# Fitting an antibody to a helix and its neighboring loops on a DUF6957 protein

This site on a DUF6957 family protein from Pseudoalteromonas posed a mixed chemical problem. Tryptophan, methionine and proline offered nonpolar surface, but they lay among charged side chains and exposed backbone. A binder had to cover the greasy parts without leaving buried polar groups short of partners. All complexes described here were modelled, and all outcomes were computed rather than measured.

Target sequence: MKHNPFVASHFLLNGESVGLGCKDNSWHKLMRFCGELDPNLPVNVVKDWLWVNVKFDAVGQKFGPSYLIWSNNVIWSHDELPNVRSKLFVKCHKRCVFEAEDGFYILVGDGRLQDMRLIF

Starting antibody Fv: VH: QVQLQQSGPELEKPGASVKISCKASGYDFTKRFMNWVKQSHGKSLEWIGLILPEFDDPSYNQKFRGKATLTVDKSSSTAYMDLLSLTSEDSAVYFCARFVGHTGSFLYWGSGTPVTVSS VL: DIELTQSPAIMSASPGEKVTMTCSASSSRYYMHWYQQKSGTSPKRWIYDISNLASGVPGRFSGSGSGNSYSLTISSVEAEDDATYYCQQAGLYYSTFGSGTKVEIK

Backbone model:
Amino acid sequence: MKHNPFVASHFLLNGESVGLGCKDNSWHKLMRFCGELDPNLPVNVVKDWLWVNVKFDAVGQKFGPSYLIWSNNVIWSHDELPNVRSKLFVKCHKRCVFEAEDGFYILVGDGRLQDMRLIF
Amino acid sequence: QVQLQQSGPELEKPGASVKISCKASGYDFTKRFMNWVKQSHGKSLEWIGLILPEFDDPSYNQKFRGKATLTVDKSSSTAYMDLLSLTSEDSAVYFCARFVGHTGSFLYWGSGTPVTVSS
Amino acid sequence: DIELTQSPAIMSASPGEKVTMTCSASSSRYYMHWYQQKSGTSPKRWIYDISNLASGVPGRFSGSGSGNSYSLTISSVEAEDDATYYCQQAGLYYSTFGSGTKVEIK
């Protein structure tokens, strides 16, 4: 499991606390909120999550935020997956719902900042 | 193998209450919504509501608020529906069902519990 | 509230005929699903997410549509297709069903 250098580099860093997230006893209500926003997107509920800051090595252009959510502690997901890796950030709601291109990620408890480099 | 085993037929008088059950097996009962659906004779299917067993937290179709009460027993992997203040309009077959995926299609259905309310 | 209007309510077909039924939705926000139900049995998931056939569903079935209008088509009906077909729109915390289309095979 070493043909994906992005995955390996992310597990080695301990970042700063993000200071976002919801309490354990509130995430089921946030699932309803996600369904009201977009009923066609899957919902994932995660703990011990990483807020991944995606950086580009060789581009001299100004970019907006490029964030992902990664977690190996999935409390709930439609497919009972043991871990999740989101696609790109769209918006954060209520300081604890990370909307990504592929779905919603409800962030339980605090998480850690991580850096990731994309190689072109 | 996912299975939903429902309790048997019920015959009740108007004004009574009835409790029907749906025992789940083959998956993690606490982590998946259990849904209930009504089918009156010769009529369409009506979604009653759902419950997420981990939190014992039901959500109801407005039409069934005050009529249906959804509960679970996590230790036996069993969902329950109580129907209150029965009338002849409550006579129907009641299904438990579990959707799969995020779009809410019901892949797994119980066999149905007929409830007949007679004077 | 989401409303689903299925038509026709009843149709007859001979084996080999093409059959199409429709489901009109008041909302375009939700996926459309279809169920087959034979008398005395539970509904069976038939088509999900508009056009995906459920496991074991014969290839003569297809689903299509977008926005507010969806259809189920049987390209060449067979005797075993005699059933009632229901459309459904749903999300995580919501579900509603159409009134059904009864298909009678002669």

Numbering ran sequentially along each chain. In each round, a script chose swaps to apply to the best design so far.

## The target helix, CDR-H2 and CDR-L3

Round 1 changed heavy-chain phenylalanine 55 to tyrosine and light-chain leucine 92 to isoleucine. Phe55 had rested against target Trp27 and His28, and Leu92 against target Met31. The variant looked like a worse predicted binder than the starting design. It yielded no dependable pose, so neither the added hydroxyl nor the shifted branch could be singled out.

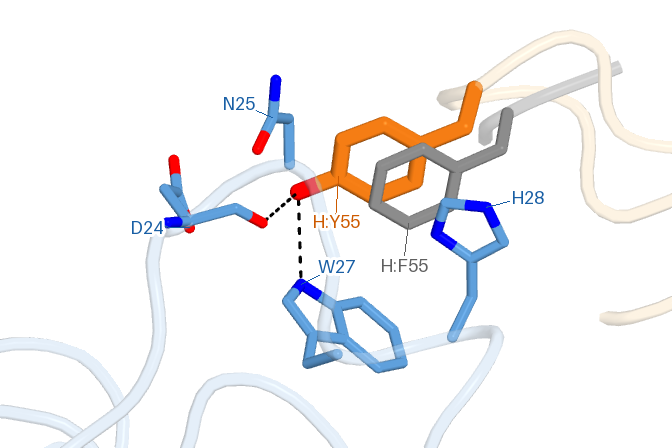
Heavy-chain phenylalanine 55 (gray) to tyrosine (orange), with target Trp27 and His28 (blue). The close-ups each come from a single predicted structure, whose polar contacts are dashed; the description keeps to bonds found in a majority of the models.

Round 2 altered the same contacts, taking heavy-chain phenylalanine 55 to isoleucine and light-chain leucine 92 to arginine. The binder bearing them was predicted to underperform the best design so far by a wide margin. Its placement was uncertain, but losing a ring and bringing charge toward methionine were both plausible costs.

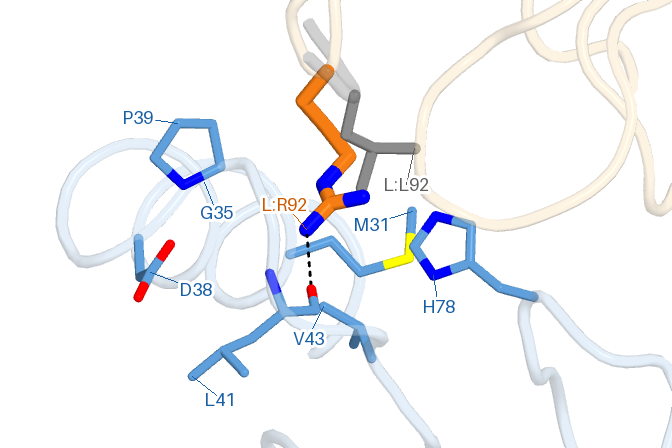
Light-chain leucine 92 to arginine, with target Met31, Pro39 and His78.

## The target loops and the surrounding CDRs

Round 3 took heavy-chain lysine 31 to phenylalanine and heavy-chain histidine 102 to leucine. Lys31 had hydrogen-bonded to target Ile75 and Trp76. His102 had bonded to the target's Asn40 backbone while lying against Leu41, Pro42 and His78. Predicted binding was severely impaired. No reliable pose emerged, though neither new side chain could have supplied a hydrogen bond.

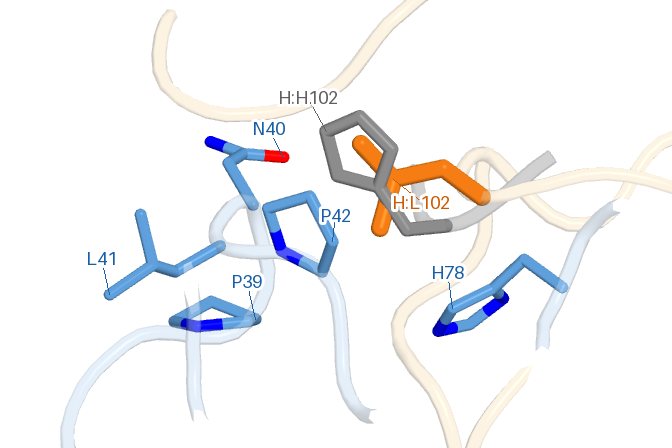
Heavy-chain histidine 102 to leucine, with target Asn40, Pro42 and His78.

Round 4 paired heavy-chain glycine 101 to glutamine with light-chain arginine 29 to isoleucine. Gly101's backbone had bonded to target His78, and Arg29 to the backbone of target Glu36 and Leu37. Predicted affinity was sharply lowered. The geometry went unresolved, but a side chain at heavy-chain 101 may have crowded the loop.

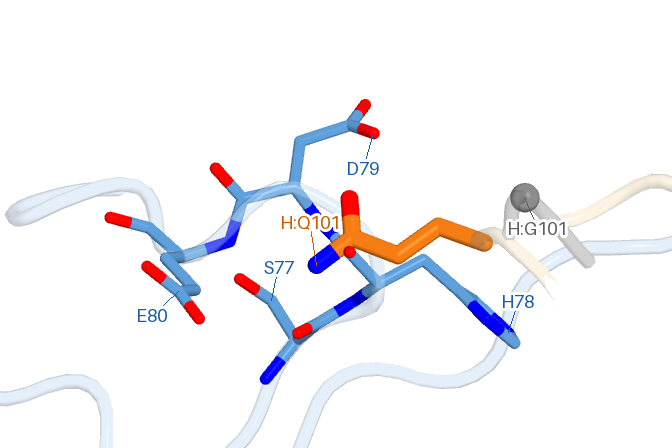
Heavy-chain glycine 101 to glutamine, overlaid on the earlier pose, with target His78 and Asp79.

Round 5 changed heavy-chain arginine 32 to asparagine and heavy-chain phenylalanine 33 to tryptophan. The arginine had formed a salt bridge with target Glu80 and bonded to the backbone of target Ser77 and His78. Phe33 had contacted target Met31 and Trp76. Applied to the best design so far, the swaps strongly disfavored modelled binding. Without a trustworthy pose, lost charge and excess ring bulk remained guesses.

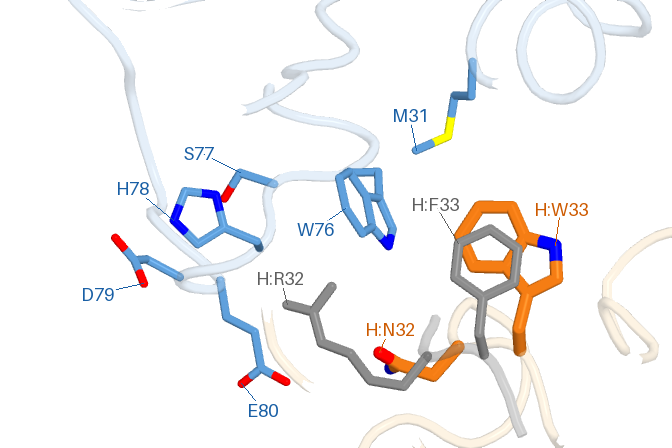
Heavy-chain arginine 32 to asparagine and phenylalanine 33 to tryptophan, with target Met31, Trp76 and Glu80.

Round 6 combined heavy-chain serine 59 to glycine with light-chain arginine 29 to leucine. Ser59 had hydrogen-bonded to target Arg32, while Arg29 had lain along target Pro39. This variant looked like a weaker binder in the prediction. Its contacts were unclear, although glycine lacked serine's bonding hydroxyl.

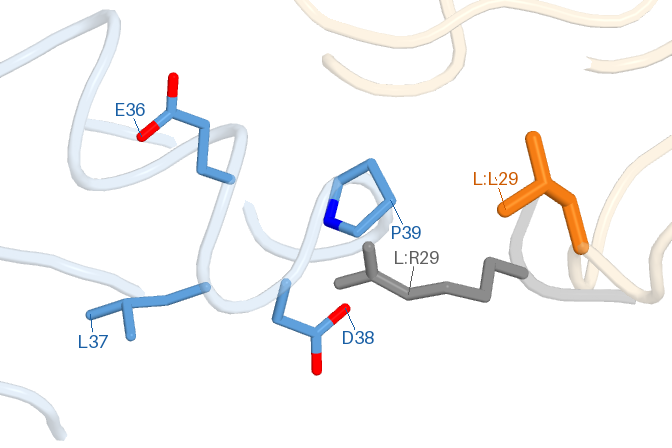
Light-chain arginine 29 to leucine, overlaid on the earlier pose, with target Glu36, Leu37 and Pro39.

Round 7 took heavy-chain glycine 101 to threonine and light-chain tyrosine 31 to aspartate, replacing partners of target His78 and Asn40, respectively. The resulting binder greatly underperformed the best design so far in the calculation. It could not be placed reliably. Threonine may have restricted the loop, or aspartate may have been costly to bury.

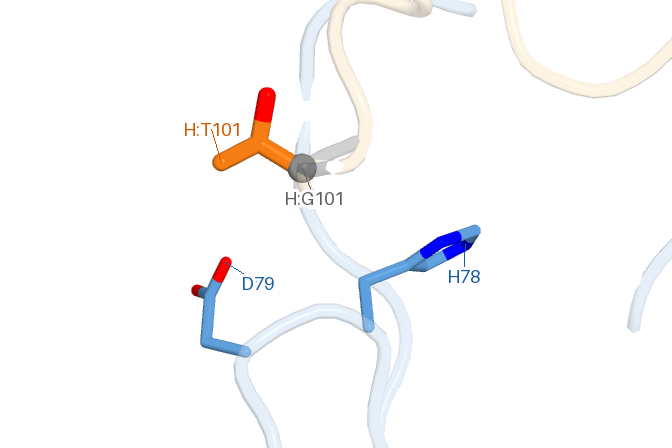
Heavy-chain glycine 101 to threonine, with target His78 and Asp79.

## The heavy-chain rings

Round 8 changed heavy-chain phenylalanine 33 to tyrosine, beside target Met31 and Trp76, and heavy-chain histidine 102 to isoleucine, beside target Asn40. Modelled binding was badly impaired, and the pose was uncertain. A hydroxyl on a nonpolar patch or the loss of histidine's hydrogen bond could have been responsible.

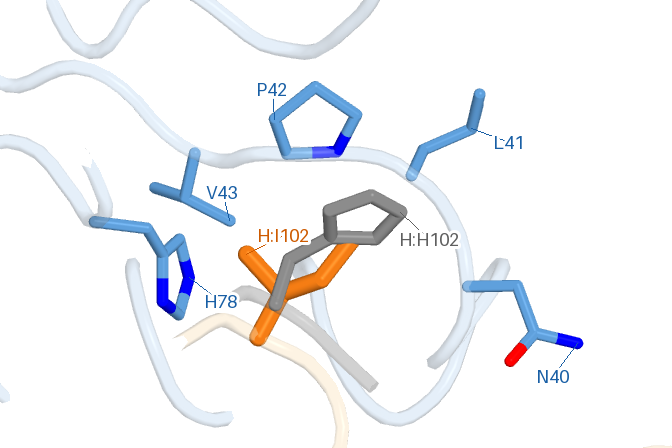
Heavy-chain histidine 102 to isoleucine, with target Asn40, Leu41 and His78.

Round 9 revisited those contacts with heavy-chain phenylalanine 33 to methionine and heavy-chain histidine 102 to tryptophan. Expected affinity fell steeply, again without a dependable structure. Methionine remained nonpolar and tryptophan kept a ring NH, suggesting that shape mattered at one or both positions.

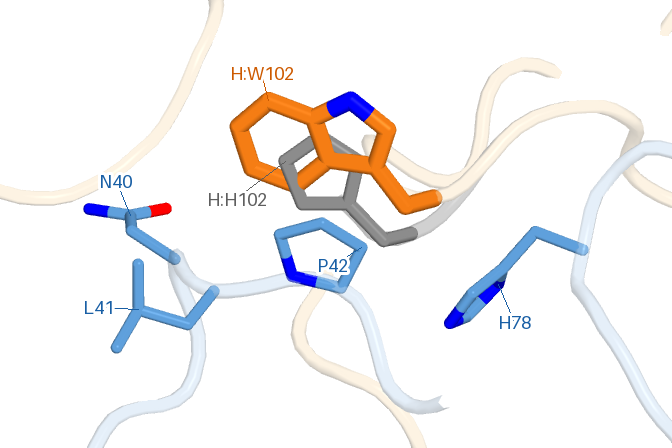
Heavy-chain histidine 102 to tryptophan, with target Asn40, Pro42 and His78.

Round 10 joined heavy-chain lysine 31 to phenylalanine with heavy-chain phenylalanine 55 to tyrosine. Lys31 had lain against target Trp76, and Phe55 against target Trp27 and His28. The pair strongly disfavored predicted binding and left no clear pose. The drop exceeded that of round 1, which shared Tyr55, hinting that lysine's bond to the target's Ile75 backbone mattered.

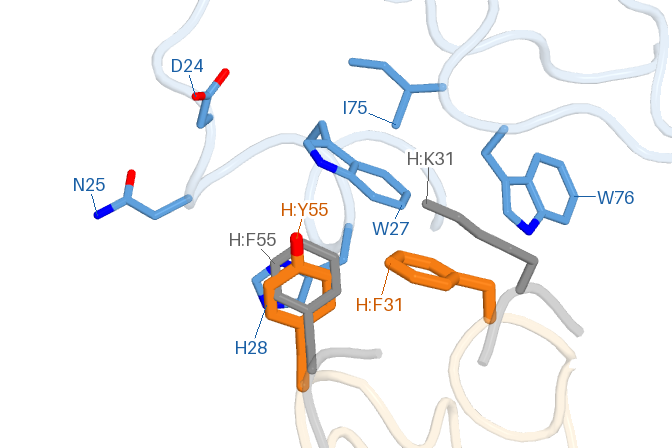
Heavy-chain phenylalanine 55 to tyrosine and lysine 31 to phenylalanine, with target Trp27, His28 and Trp76.

## Target Arg32 and the light-chain contacts

Round 11 changed heavy-chain serine 59 to asparagine and light-chain tyrosine 31 to isoleucine. Ser59 had bonded to target Arg32, and Tyr31 had covered target Asn40. The variant looked like a better predicted binder, and both swaps were carried forward.

Asn59 kept the hydrogen bond and also leaned on target Arg32, which gained a salt bridge to heavy-chain Asp57. Ile31 only grazed target Asn40. Heavy-chain His102 lost its packing with target Asn40 and Leu41, and light-chain Arg29 lost its bond to target Glu36. Fuller engagement of the target's arginine by an amide and a carboxylate may have outweighed those losses, though neither swap was tested alone.

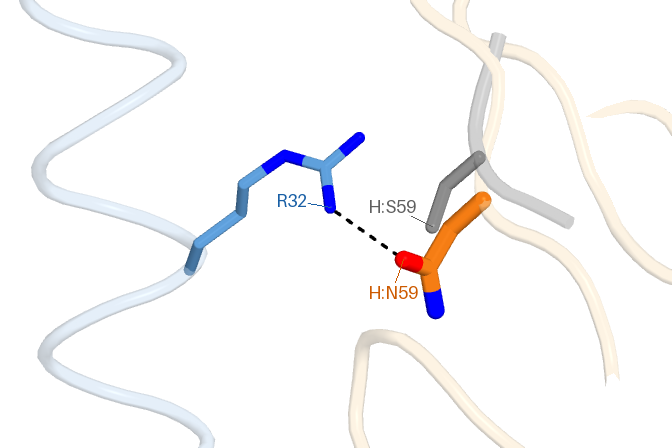
Heavy-chain serine 59 to asparagine, with target Arg32.

Round 12 took light-chain arginine 29 to valine and light-chain leucine 92 to tryptophan. The old residues had touched target Pro39 and Met31, respectively. The binder bearing these swaps was predicted to perform about like the best design so far, and they were not kept.

Trp92 spread across target Met31, Cys34, Gly35, Pro39, Val43 and His78, and bonded to the backbone of target Pro39 and Leu41. Val29 made no lasting contact, and heavy-chain Asn59 and His102 lost hydrogen bonds. The larger ring's gains were perhaps offset by these losses.

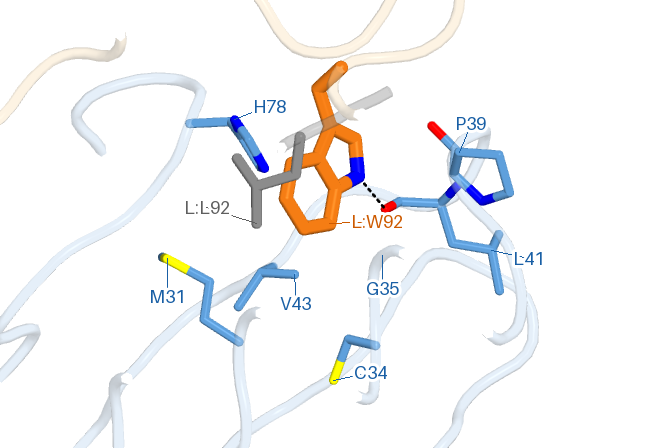
Light-chain leucine 92 to tryptophan, with target Met31, Pro39, Leu41 and His78.

Round 13 changed heavy-chain phenylalanine 33 to leucine and light-chain tyrosine 93 to valine. Both rings had contacted target Met31, and Tyr93 had also met target Arg32 and bonded to the target's His28 backbone. Computed binding was greatly impaired. No pose could be trusted, but the smaller side chains probably covered the helix less well.

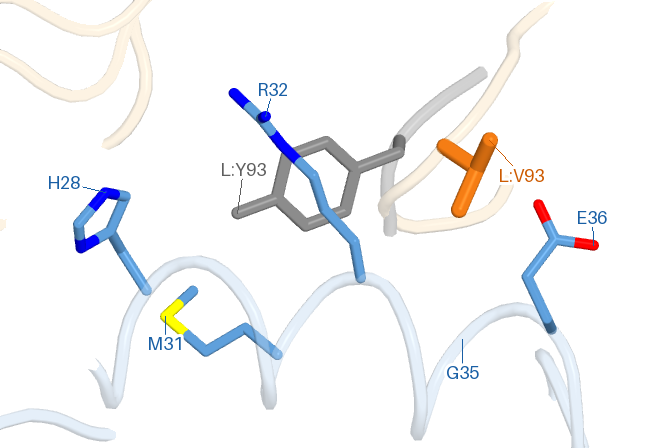
Light-chain tyrosine 93 to valine, with target His28, Met31 and Arg32.

## CDR-H2 and the target tryptophans

Round 14 paired heavy-chain leucine 52 to phenylalanine with heavy-chain proline 58 to threonine. Leu52 had only brushed target His28, while Pro58's backbone had bonded to target Arg32. Relative to the best design so far, predicted affinity was raised, and both swaps were kept.

Phe52 lay against target Trp27 and Trp76, and Thr58 preserved the backbone bond, although light-chain Tyr93 lost its bond to target His28. A flat ring spanning the tryptophans offered a likely explanation, but releasing proline's constraint could also have helped.

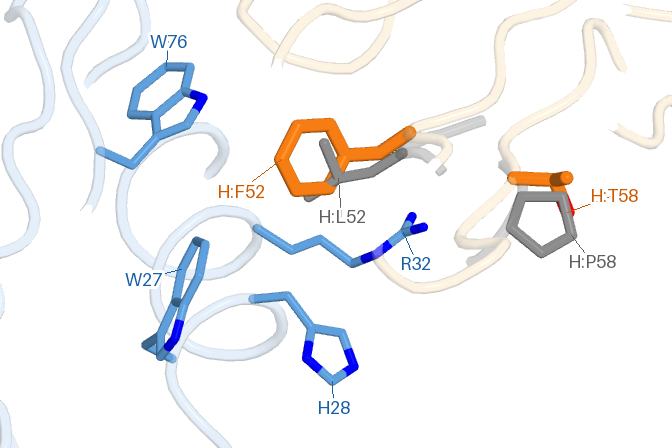
Heavy-chain leucine 52 to phenylalanine and proline 58 to threonine, with target Trp27, Arg32 and Trp76.

## CDR-H3 and CDR-L3

Round 15 changed heavy-chain phenylalanine 99 to proline and light-chain glycine 91 to serine. Phe99 had made no consistent target contact, and Gly91 had scarcely reached target Pro39. Applied to the best design so far, the swaps favored predicted binding and were retained.

Ser91 settled against target Pro39, while Pro99 still lacked a steady partner. Heavy-chain Phe52 gained contact with target Met31, heavy-chain Phe55 with target Asn25, and light-chain Arg29 with the target's Gly35 backbone. Serine may have filled a small gap, or proline may have reshaped CDR-H3 and eased the overall fit.

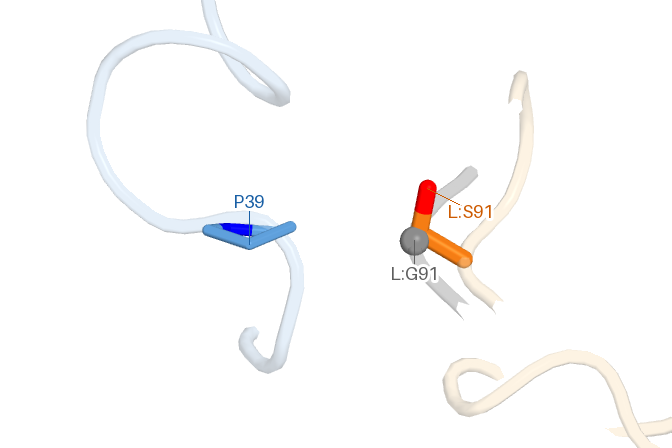
Light-chain glycine 91 to serine, with target Pro39.

Round 16 took heavy-chain glycine 101 to isoleucine and light-chain serine 91 to arginine. Gly101 had skimmed target His78 and Asp79, and Ser91 had rested on target Pro39. The variant looked like a far worse predicted binder and was dropped. Its pose was unresolved, but either bulky replacement could have overfilled a tight space.

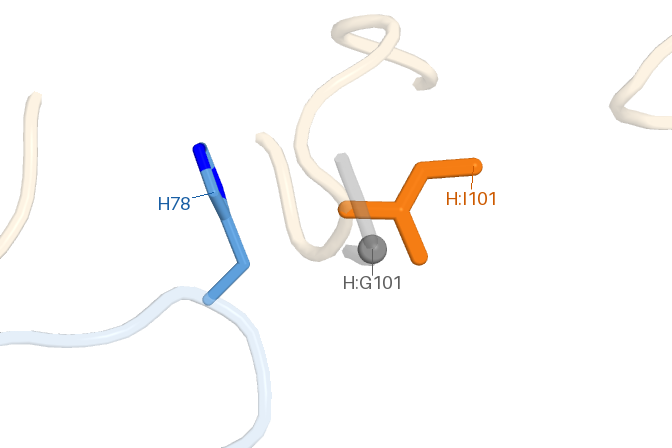
Heavy-chain glycine 101 to isoleucine, with target His78.

## The whole interface

The best design overall came from round 15 and was predicted to bind far better than the start, with a confidently modelled interface. It carried heavy-chain Phe52, Thr58, Asn59 and Pro99, plus light-chain Ile31 and Ser91.

Final sequence: VH: QVQLQQSGPELEKPGASVKISCKASGYDFTKRFMNWVKQSHGKSLEWIGLIFPEFDDTNYNQKFRGKATLTVDKSSSTAYMDLLSLTSEDSAVYFCARPVGHTGSFLYWGSGTPVTVSS VL: DIELTQSPAIMSASPGEKVTMTCSASSSRYIMHWYQQKSGTSPKRWIYDISNLASGVPGRFSGSGSGNSYSLTISSVEAEDDATYYCQQASLYYSTFGSGTKVEIK

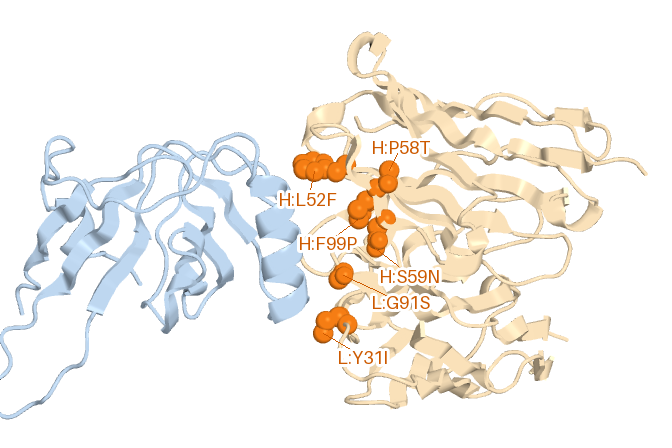
The final complex, with the target pale blue, the binder pale orange and side chains that differ from the start as orange spheres.

Because every swap came paired, preferences at single positions remained inferences. The predictions favored aromatic cover over target Trp27, Met31 and Trp76, supplied by heavy-chain Phe33, Phe52 and Phe55 and light-chain Tyr93. Around target Arg32 they favored polar partners: the carboxylate of heavy-chain Asp57 and the backbone of heavy-chain 58. Asn59 arrived with that salt bridge, though its own contact did not persist.

Along the target loops, the favored design kept hydrogen-bonding residues at heavy-chain Lys31, Arg32 and His102, and small ones at heavy-chain Gly101 and light-chain Ser91. Light-chain Arg29 also bonded to target backbone, but appeared replaceable when light-chain 92 was tryptophan. The predictions argued against enlarging heavy-chain Gly101, replacing heavy-chain Phe33 or His102, and placing arginine at light-chain 91 or 92.